How does a small protein grip a site that is part strand and part helix? A strand offers backbone groups that need hydrogen bond partners, while the helical surface beside it mixes greasy side chains with polar and charged ones that are costly to pull out of water. That is the problem a bacterial DUF1059 domain-containing protein poses for this 81-residue minibinder.

The target sequence: MGRKYVDCRDYPSDTNCTVALSADSEDELLEAAVQHAVAVHQHQDTPELRAQLKTMFKDGAPPA

The starting binder: HSMDAPVTNPAGNRVEATVRKEDGKIRVIITVNGRVVADEIVDTEDEATRIGERVAAGLPEDMRELFLTTFKIINRIVAAN

Predicted structure:
Amino acid sequence: MGRKYVDCRDYPSDTNCTVALSADSEDELLEAAVQHAVAVHQHQDTPELRAQLKTMFKDGAPPA
Amino acid sequence: HSMDAPVTNPAGNRVEATVRKEDGKIRVIITVNGRVVADEIVDTEDEATRIGERVAAGLPEDMRELFLTTFKIINRIVAAN
Repeated sequence: MGRKYVDCRDYPSDTNCTVALSADSEDELLEAAVQHAVAVHQHQDTPELRAQLKTMFKDGAPPA
Repeated sequence: HSMDAPVTNPAGNRVEATVRKEDGKIRVIITVNGRVVADEIVDTEDEATRIGERVAAGLPEDMRELFLTTFKIINRIVAAN
């Protein structure tokens, strides 16, 4: 599996989050994205959140 | 397994951490605006956290907590795998 990323800049929010995360493993990327959402955006770790985050993953590396 | 986490601020500063597992050890590479400020191999998650804290202390105030929080997340995940 190639590298995947998720980028907060693609999904503007009230918090002005500028973080992107990338990983070789989709499982690692999901876990990082969940922990980020909980810690930074005050979400709860739920199956619904995890499903939503997976829809946000893109192939490759985040744009500069 | 390797994770990257770039963080930017409105002034155009970019801090990027790469954390990966190497032969049971943790390699931490951190760049600030393209310049490597840390490239170290350590044995434990706690040692890697101290590297992140050192780098965070030198960052503009508006990105310190976001960078350090993000770094700790990827570090914990890499250290656990």

All structures and binding effects here are a prediction model's presumably reasonable guesses, not measurements. At the start, the binder's first strand pairs with the target strand around A20 and S22, and its second helix lies along the target helix that includes E28 through V40. Each mutant is made from the best design so far, called the reference, and judged against it.

Q: Is the I73->H mutant predicted to bind the target more strongly?

A: No, it appears to bind more weakly. I73, on the binder's second helix, rests against target A32, Q35 and H36. With histidine there, the binder cannot be placed reliably, so we can only infer that a polar ring suits this patch less well.

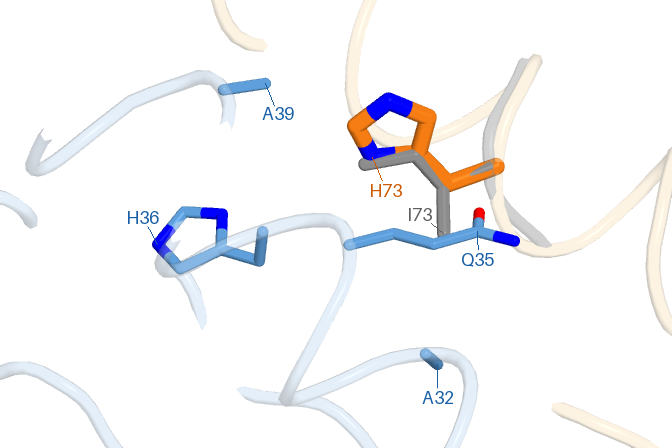
I73->H near target A32, Q35, H36 and A39, with the old side chain gray, the new one orange and target residues blue. In every panel, a dashed line is a polar contact in that particular model; the description keeps to bonds found in a majority of the models.

Q: Do D4->Y, T69->Y and I73->K together compromise predicted binding?

A: Yes, severely. In the reference, binder D4 forms a salt bridge with target R3, and binder T69 grazes target A39 and V40. The mutant removes that negative charge, adds bulky rings and puts a charge in place of the greasy I73. No trustworthy pose emerges, and the blame cannot be divided.

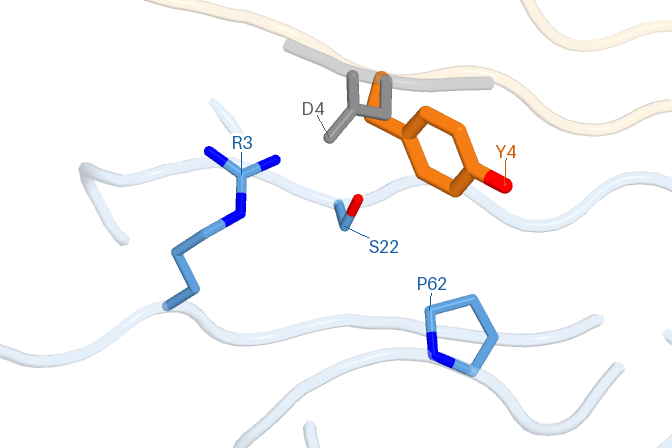
D4->Y, with the mutant laid onto the earlier design's pose, beside target R3, S22 and P62.

Q: For predicted binding, is A5->V an upgrade or a downgrade?

A: Neither; a sideways move. On the binder's first strand, A5 only brushes target A20 and L21. Valine settles against L21, and neighboring binder residues gain contacts too, but the added contact brings no clear benefit.

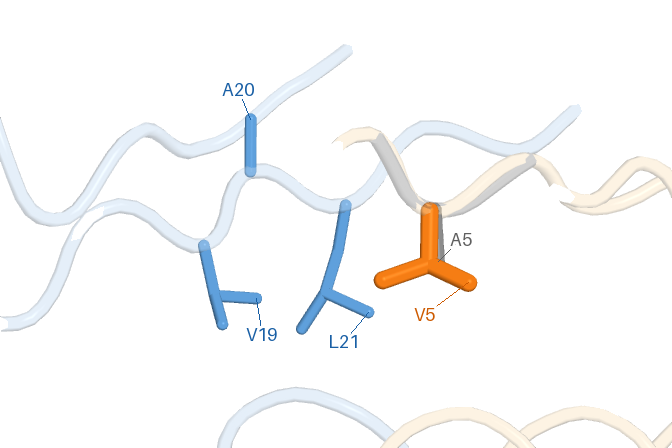
A5->V beside target V19, A20 and L21.

Q: Is the T70->D mutant expected to bind more strongly?

A: No, it appears comparable. T70, on the binder's second helix, skims target V19, L21 and H36. Aspartate leans on V19 and H36 and hydrogen bonds to the latter. The cost of partly burying a charge may cancel that gain.

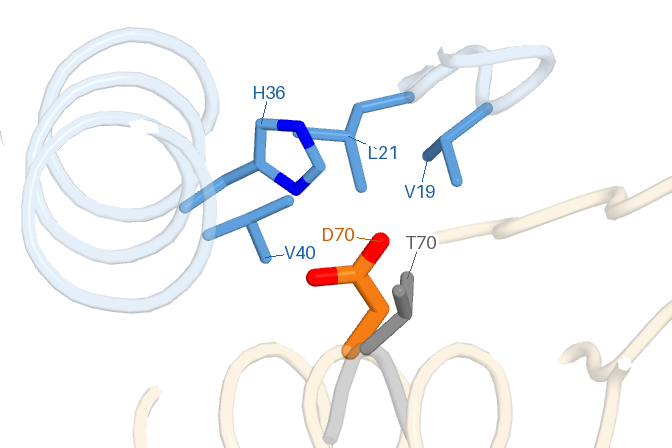
T70->D among target V19, L21, H36 and V40.

Q: Does R76->Q compromise modelled binding relative to the reference?

A: No, it matches it. Binder R76 has no lasting contact with the target, and glutamine only just reaches target Q35. This helix position seems peripheral.

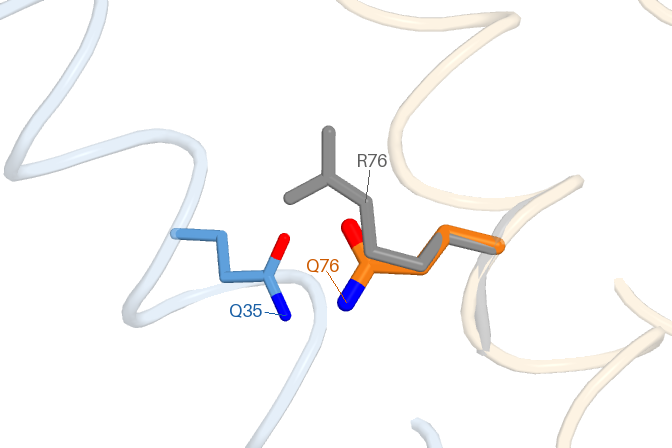
R76->Q next to target Q35.

Q: Is S2->R an upgrade or a downgrade for computed binding?

A: Neither. Binder S2, in the first strand, makes backbone hydrogen bonds to target R3 and D24, and arginine keeps both partners. It also lies against R3, where repulsion between positive charges may offset the extra packing.

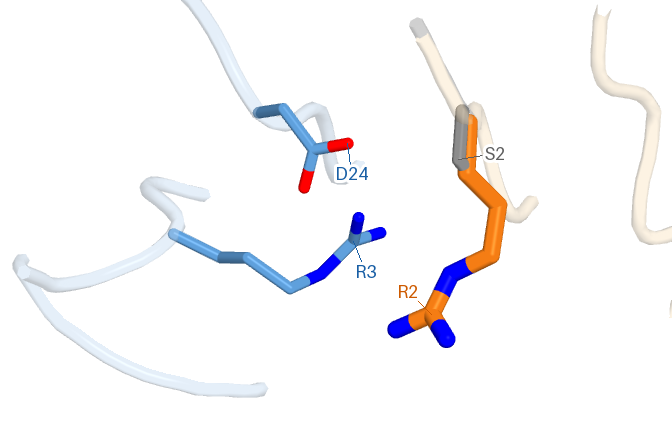
S2->R with target R3 and D24.

Q: Is the mutant combining D4->E, N75->L and I77->V predicted to bind more strongly?

A: No, it looks about the same. Glutamate preserves the salt bridge to target R3 and adds a hydrogen bond to target S22. Binder position 75 stays out of steady contact, while valine covers target E28, E31 and A32 as isoleucine does. The starting design remains the reference.

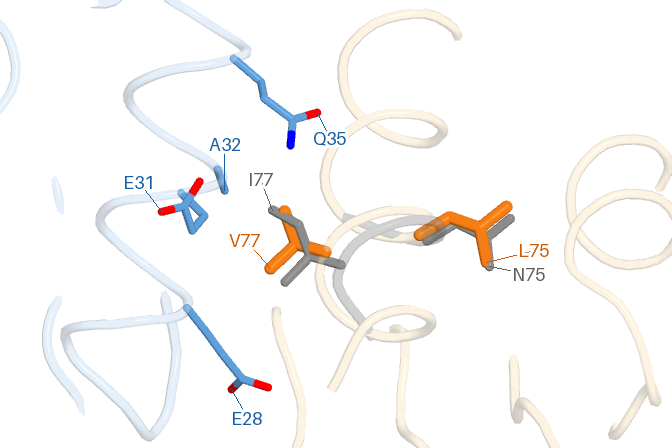
I77->V and N75->L, with target E28, E31, A32 and Q35.

Q: Does H1->S compromise predicted binding?

A: No, it's an improvement. At the binder's N-terminal tip, histidine both hydrogen bonds to target E28 and presses against it. Serine keeps just the bond, and binder V7 now meets target V19. Perhaps the smaller residue lets the strand settle more comfortably. H1->S is carried forward in the new reference.

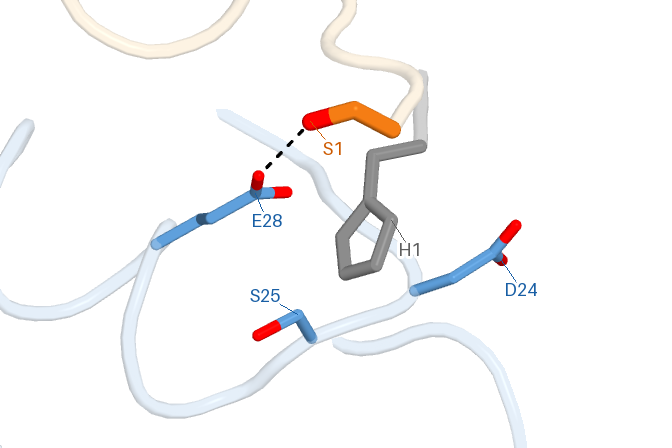
H1->S near target D24, S25 and E28.

Q: For modelled binding, is I77->H an upgrade or a downgrade?

A: A downgrade. Binder I77 spans target E28, E31 and A32, whereas histidine reaches only E28. Binder M3 and N81 also lose their hold on E28. Even glutamate has a hydrocarbon stem, and a branched aliphatic side chain probably fits those stems and the adjacent alanine better than a polar ring does.

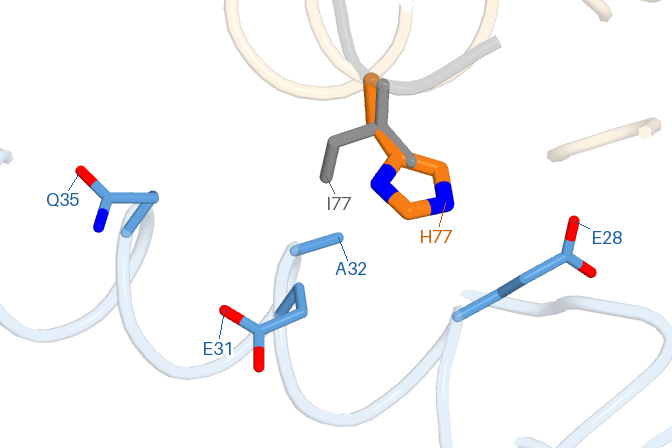
I77->H against target E28, E31, A32 and Q35.

Q: With S1 now in the binder, is I73->H predicted to strengthen binding?

A: No, it again appears to weaken it. This time there is a pose to inspect: histidine retains target Q35 but loses A32 and H36, which suggests that isoleucine's value lies in covering the whole patch.

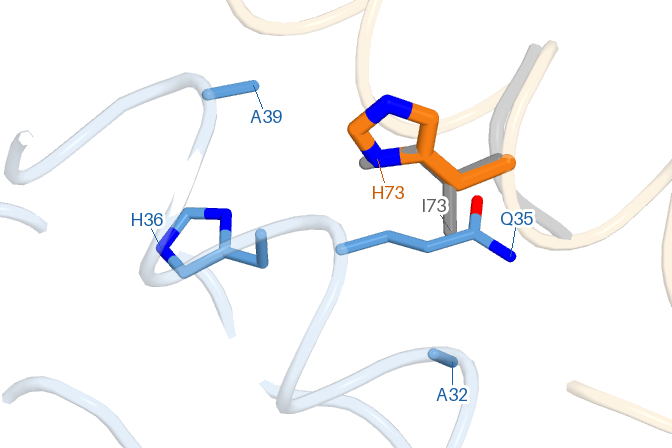
I73->H alongside target A32, Q35, H36 and A39.

Q: Does T69->V compromise computed binding relative to the reference?

A: No, the two are level. The mutation trades a hydroxyl for a methyl without extending the side chain, and both residues make only glancing contact with target A39 and V40.

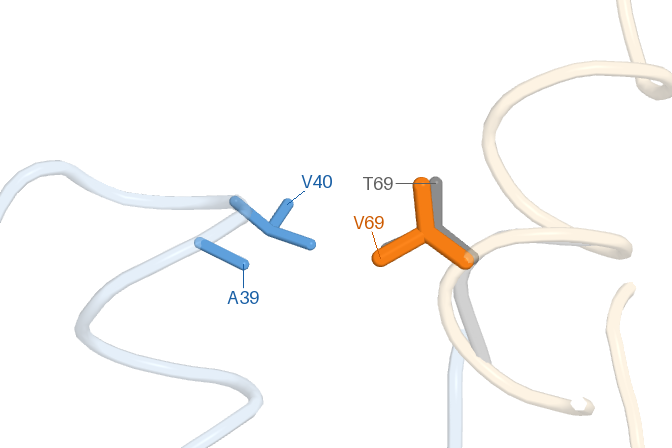
T69->V beside target A39 and V40.

Q: Taken together, are P6->I, T70->N and I77->V an upgrade or a downgrade for predicted binding?

A: A large upgrade. Binder position 6 keeps its backbone hydrogen bond to target A20, while its side chain shifts from A20 to target P62. Asparagine turns the faint contacts of binder position 70 into packing against target V19 and a hydrogen bond to target H36, without aspartate's charge. Valine preserves the contacts of binder position 77.

Isoleucine generally suits a strand better than proline, and a neutral amide is easier to bury than a carboxylate, but no mutation here is tested alone, so the credit stays with the set. All three enter the reference.

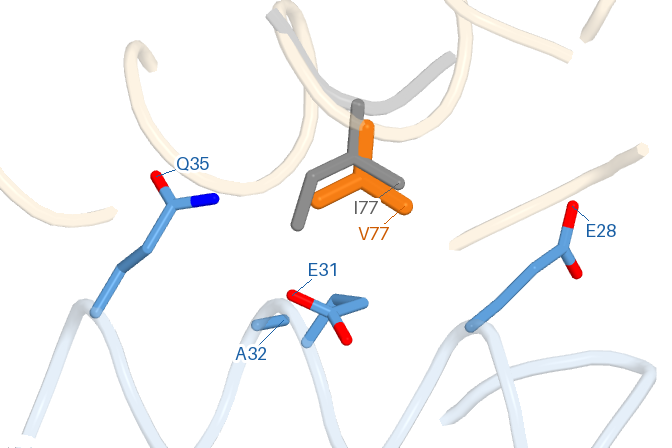
I77->V with target E28, E31, A32 and Q35.

Q: Is the I73->T mutant expected to bind more strongly?

A: No, it appears weaker. Threonine is branched like isoleucine, but shorter and more polar. It holds on to target A32 and Q35 and loses H36, so branching alone seems insufficient.

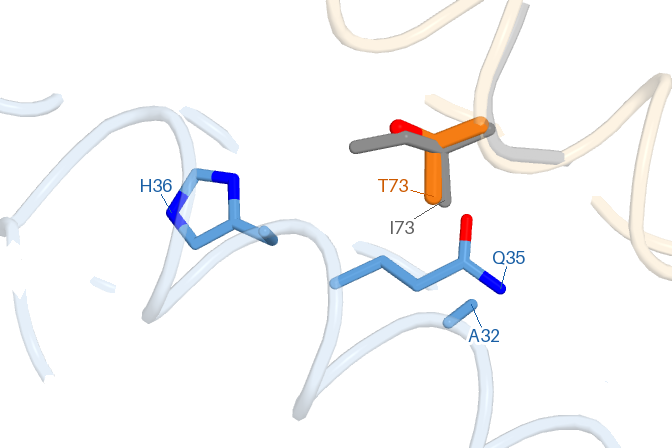
I73->T facing target A32, Q35 and H36.

Q: Does I6->M compromise modelled binding?

A: No, it improves it. The backbone bond to target A20 persists, and the side chain moves from target P62 back onto A20. Flexible, unbranched methionine may lie across the paired strands more easily, though binder S2 and D4 each give up a hydrogen bond. M6 joins the reference.

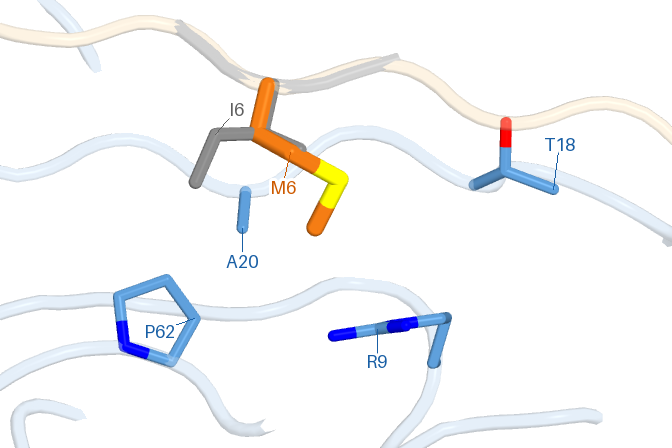
I6->M among target R9, T18, A20 and P62.

Q: For predicted binding, is I73->Q an upgrade or a downgrade?

A: A steep downgrade. Glutamine touches target Q35 and H36 and even hydrogen bonds to the Q35 backbone, but it leaves target A32. The new bond apparently cannot repay the loss of nonpolar packing.

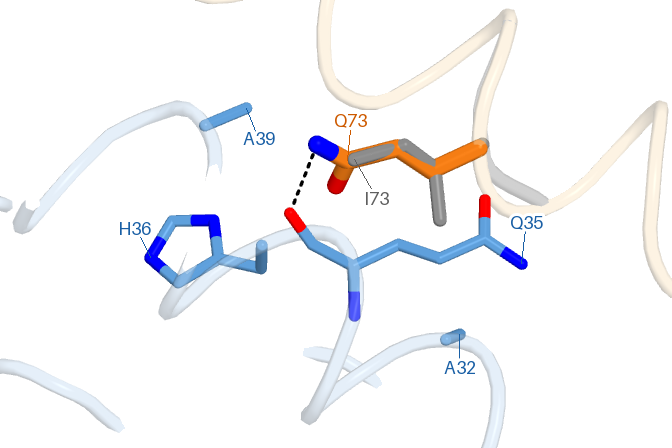
I73->Q near target A32, Q35, H36 and A39.

Q: Is the R14->K mutant computed to bind more strongly?

A: No, it appears comparable. On the binder's second strand, either residue touches target A64 and holds a positive charge in the neighborhood of target R9. Lysine avoids the close approach to R9, with no evident benefit.

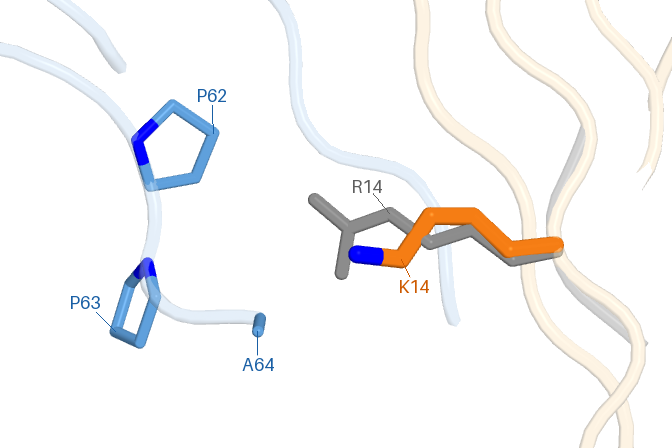
R14->K beside target P62, P63 and A64.

Q: Does N70->H compromise predicted binding?

A: Yes, it does. Histidine keeps the contact with target V19 and the hydrogen bond to target H36, and also presses on H36. Meanwhile binder L66 loses target V40, and binder I73 loses H36. The larger ring may be nudging its neighbors away, and the reference keeps asparagine.

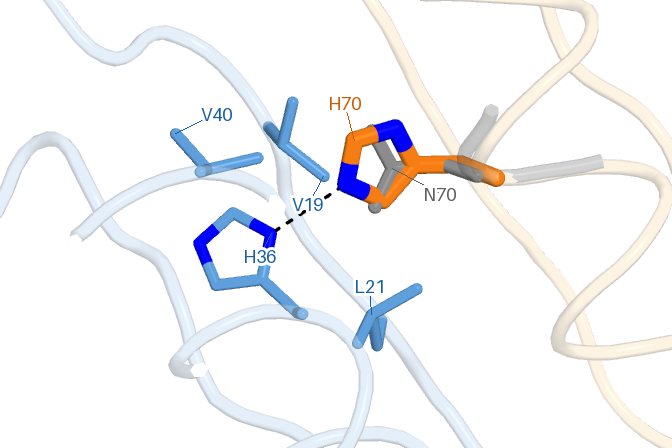
N70->H among target V19, L21, H36 and V40.

Q: Is L66->P an upgrade or a downgrade for modelled binding?

A: Neither; a sideways move. Binder L66 sits against target V19 and V40, while proline makes no stable contact and tends to strain helices. The contacts do not explain why this is tolerated. Leucine stays in the reference.

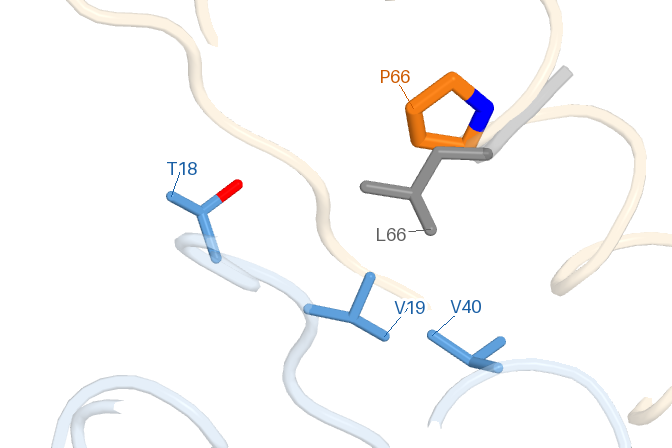
L66->P near target T18, V19 and V40.

The best design of the series carries H1->S, P6->M, T70->N and I77->V. It has a confidently modelled interface and is predicted to bind far better than the start.

Its sequence: SSMDAMVTNPAGNRVEATVRKEDGKIRVIITVNGRVVADEIVDTEDEATRIGERVAAGLPEDMRELFLTNFKIINRVVAAN

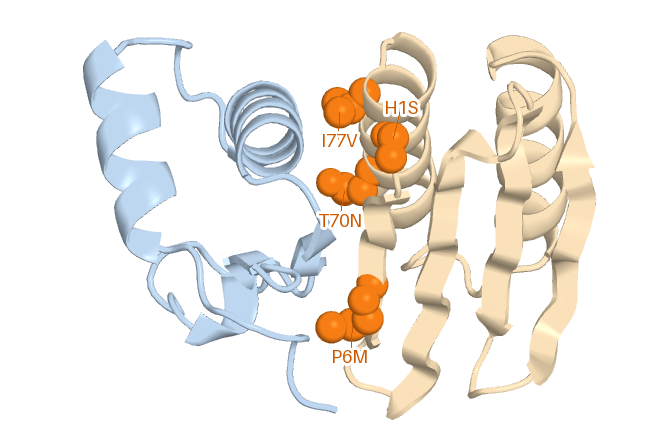
The whole final complex, with the target pale blue, the binder pale orange and side chains that differ from the start as orange spheres.

The predictions favor a binder that pairs a strand with the target's strand and lays compact side chains along its helix. On the strand side, binder positions 4, 6 and 8 make backbone hydrogen bonds with target S22, A20 and T18. Either acidic residue at position 4 can pair with target R3, and methionine is preferred to isoleucine at position 6. Binder M3 nestles among target A23, E28, L29 and A32, while a small serine at position 1 joins binder N81 in hydrogen bonding to target E28.

On the binder's helix, the predictions favor isoleucine at 73 over every replacement tried, valine or isoleucine at 77, and asparagine at 70, with the caveat that it arrives alongside other mutations. Binder positions 2, 5, 14, 66, 69, 75 and 76 tolerate the changes tested. The things to avoid are polar or charged residues at 73 and histidine at 70 or 77. Above all, the models favor keeping the nonpolar packing around target A32 and H36 over trading it for another hydrogen bond.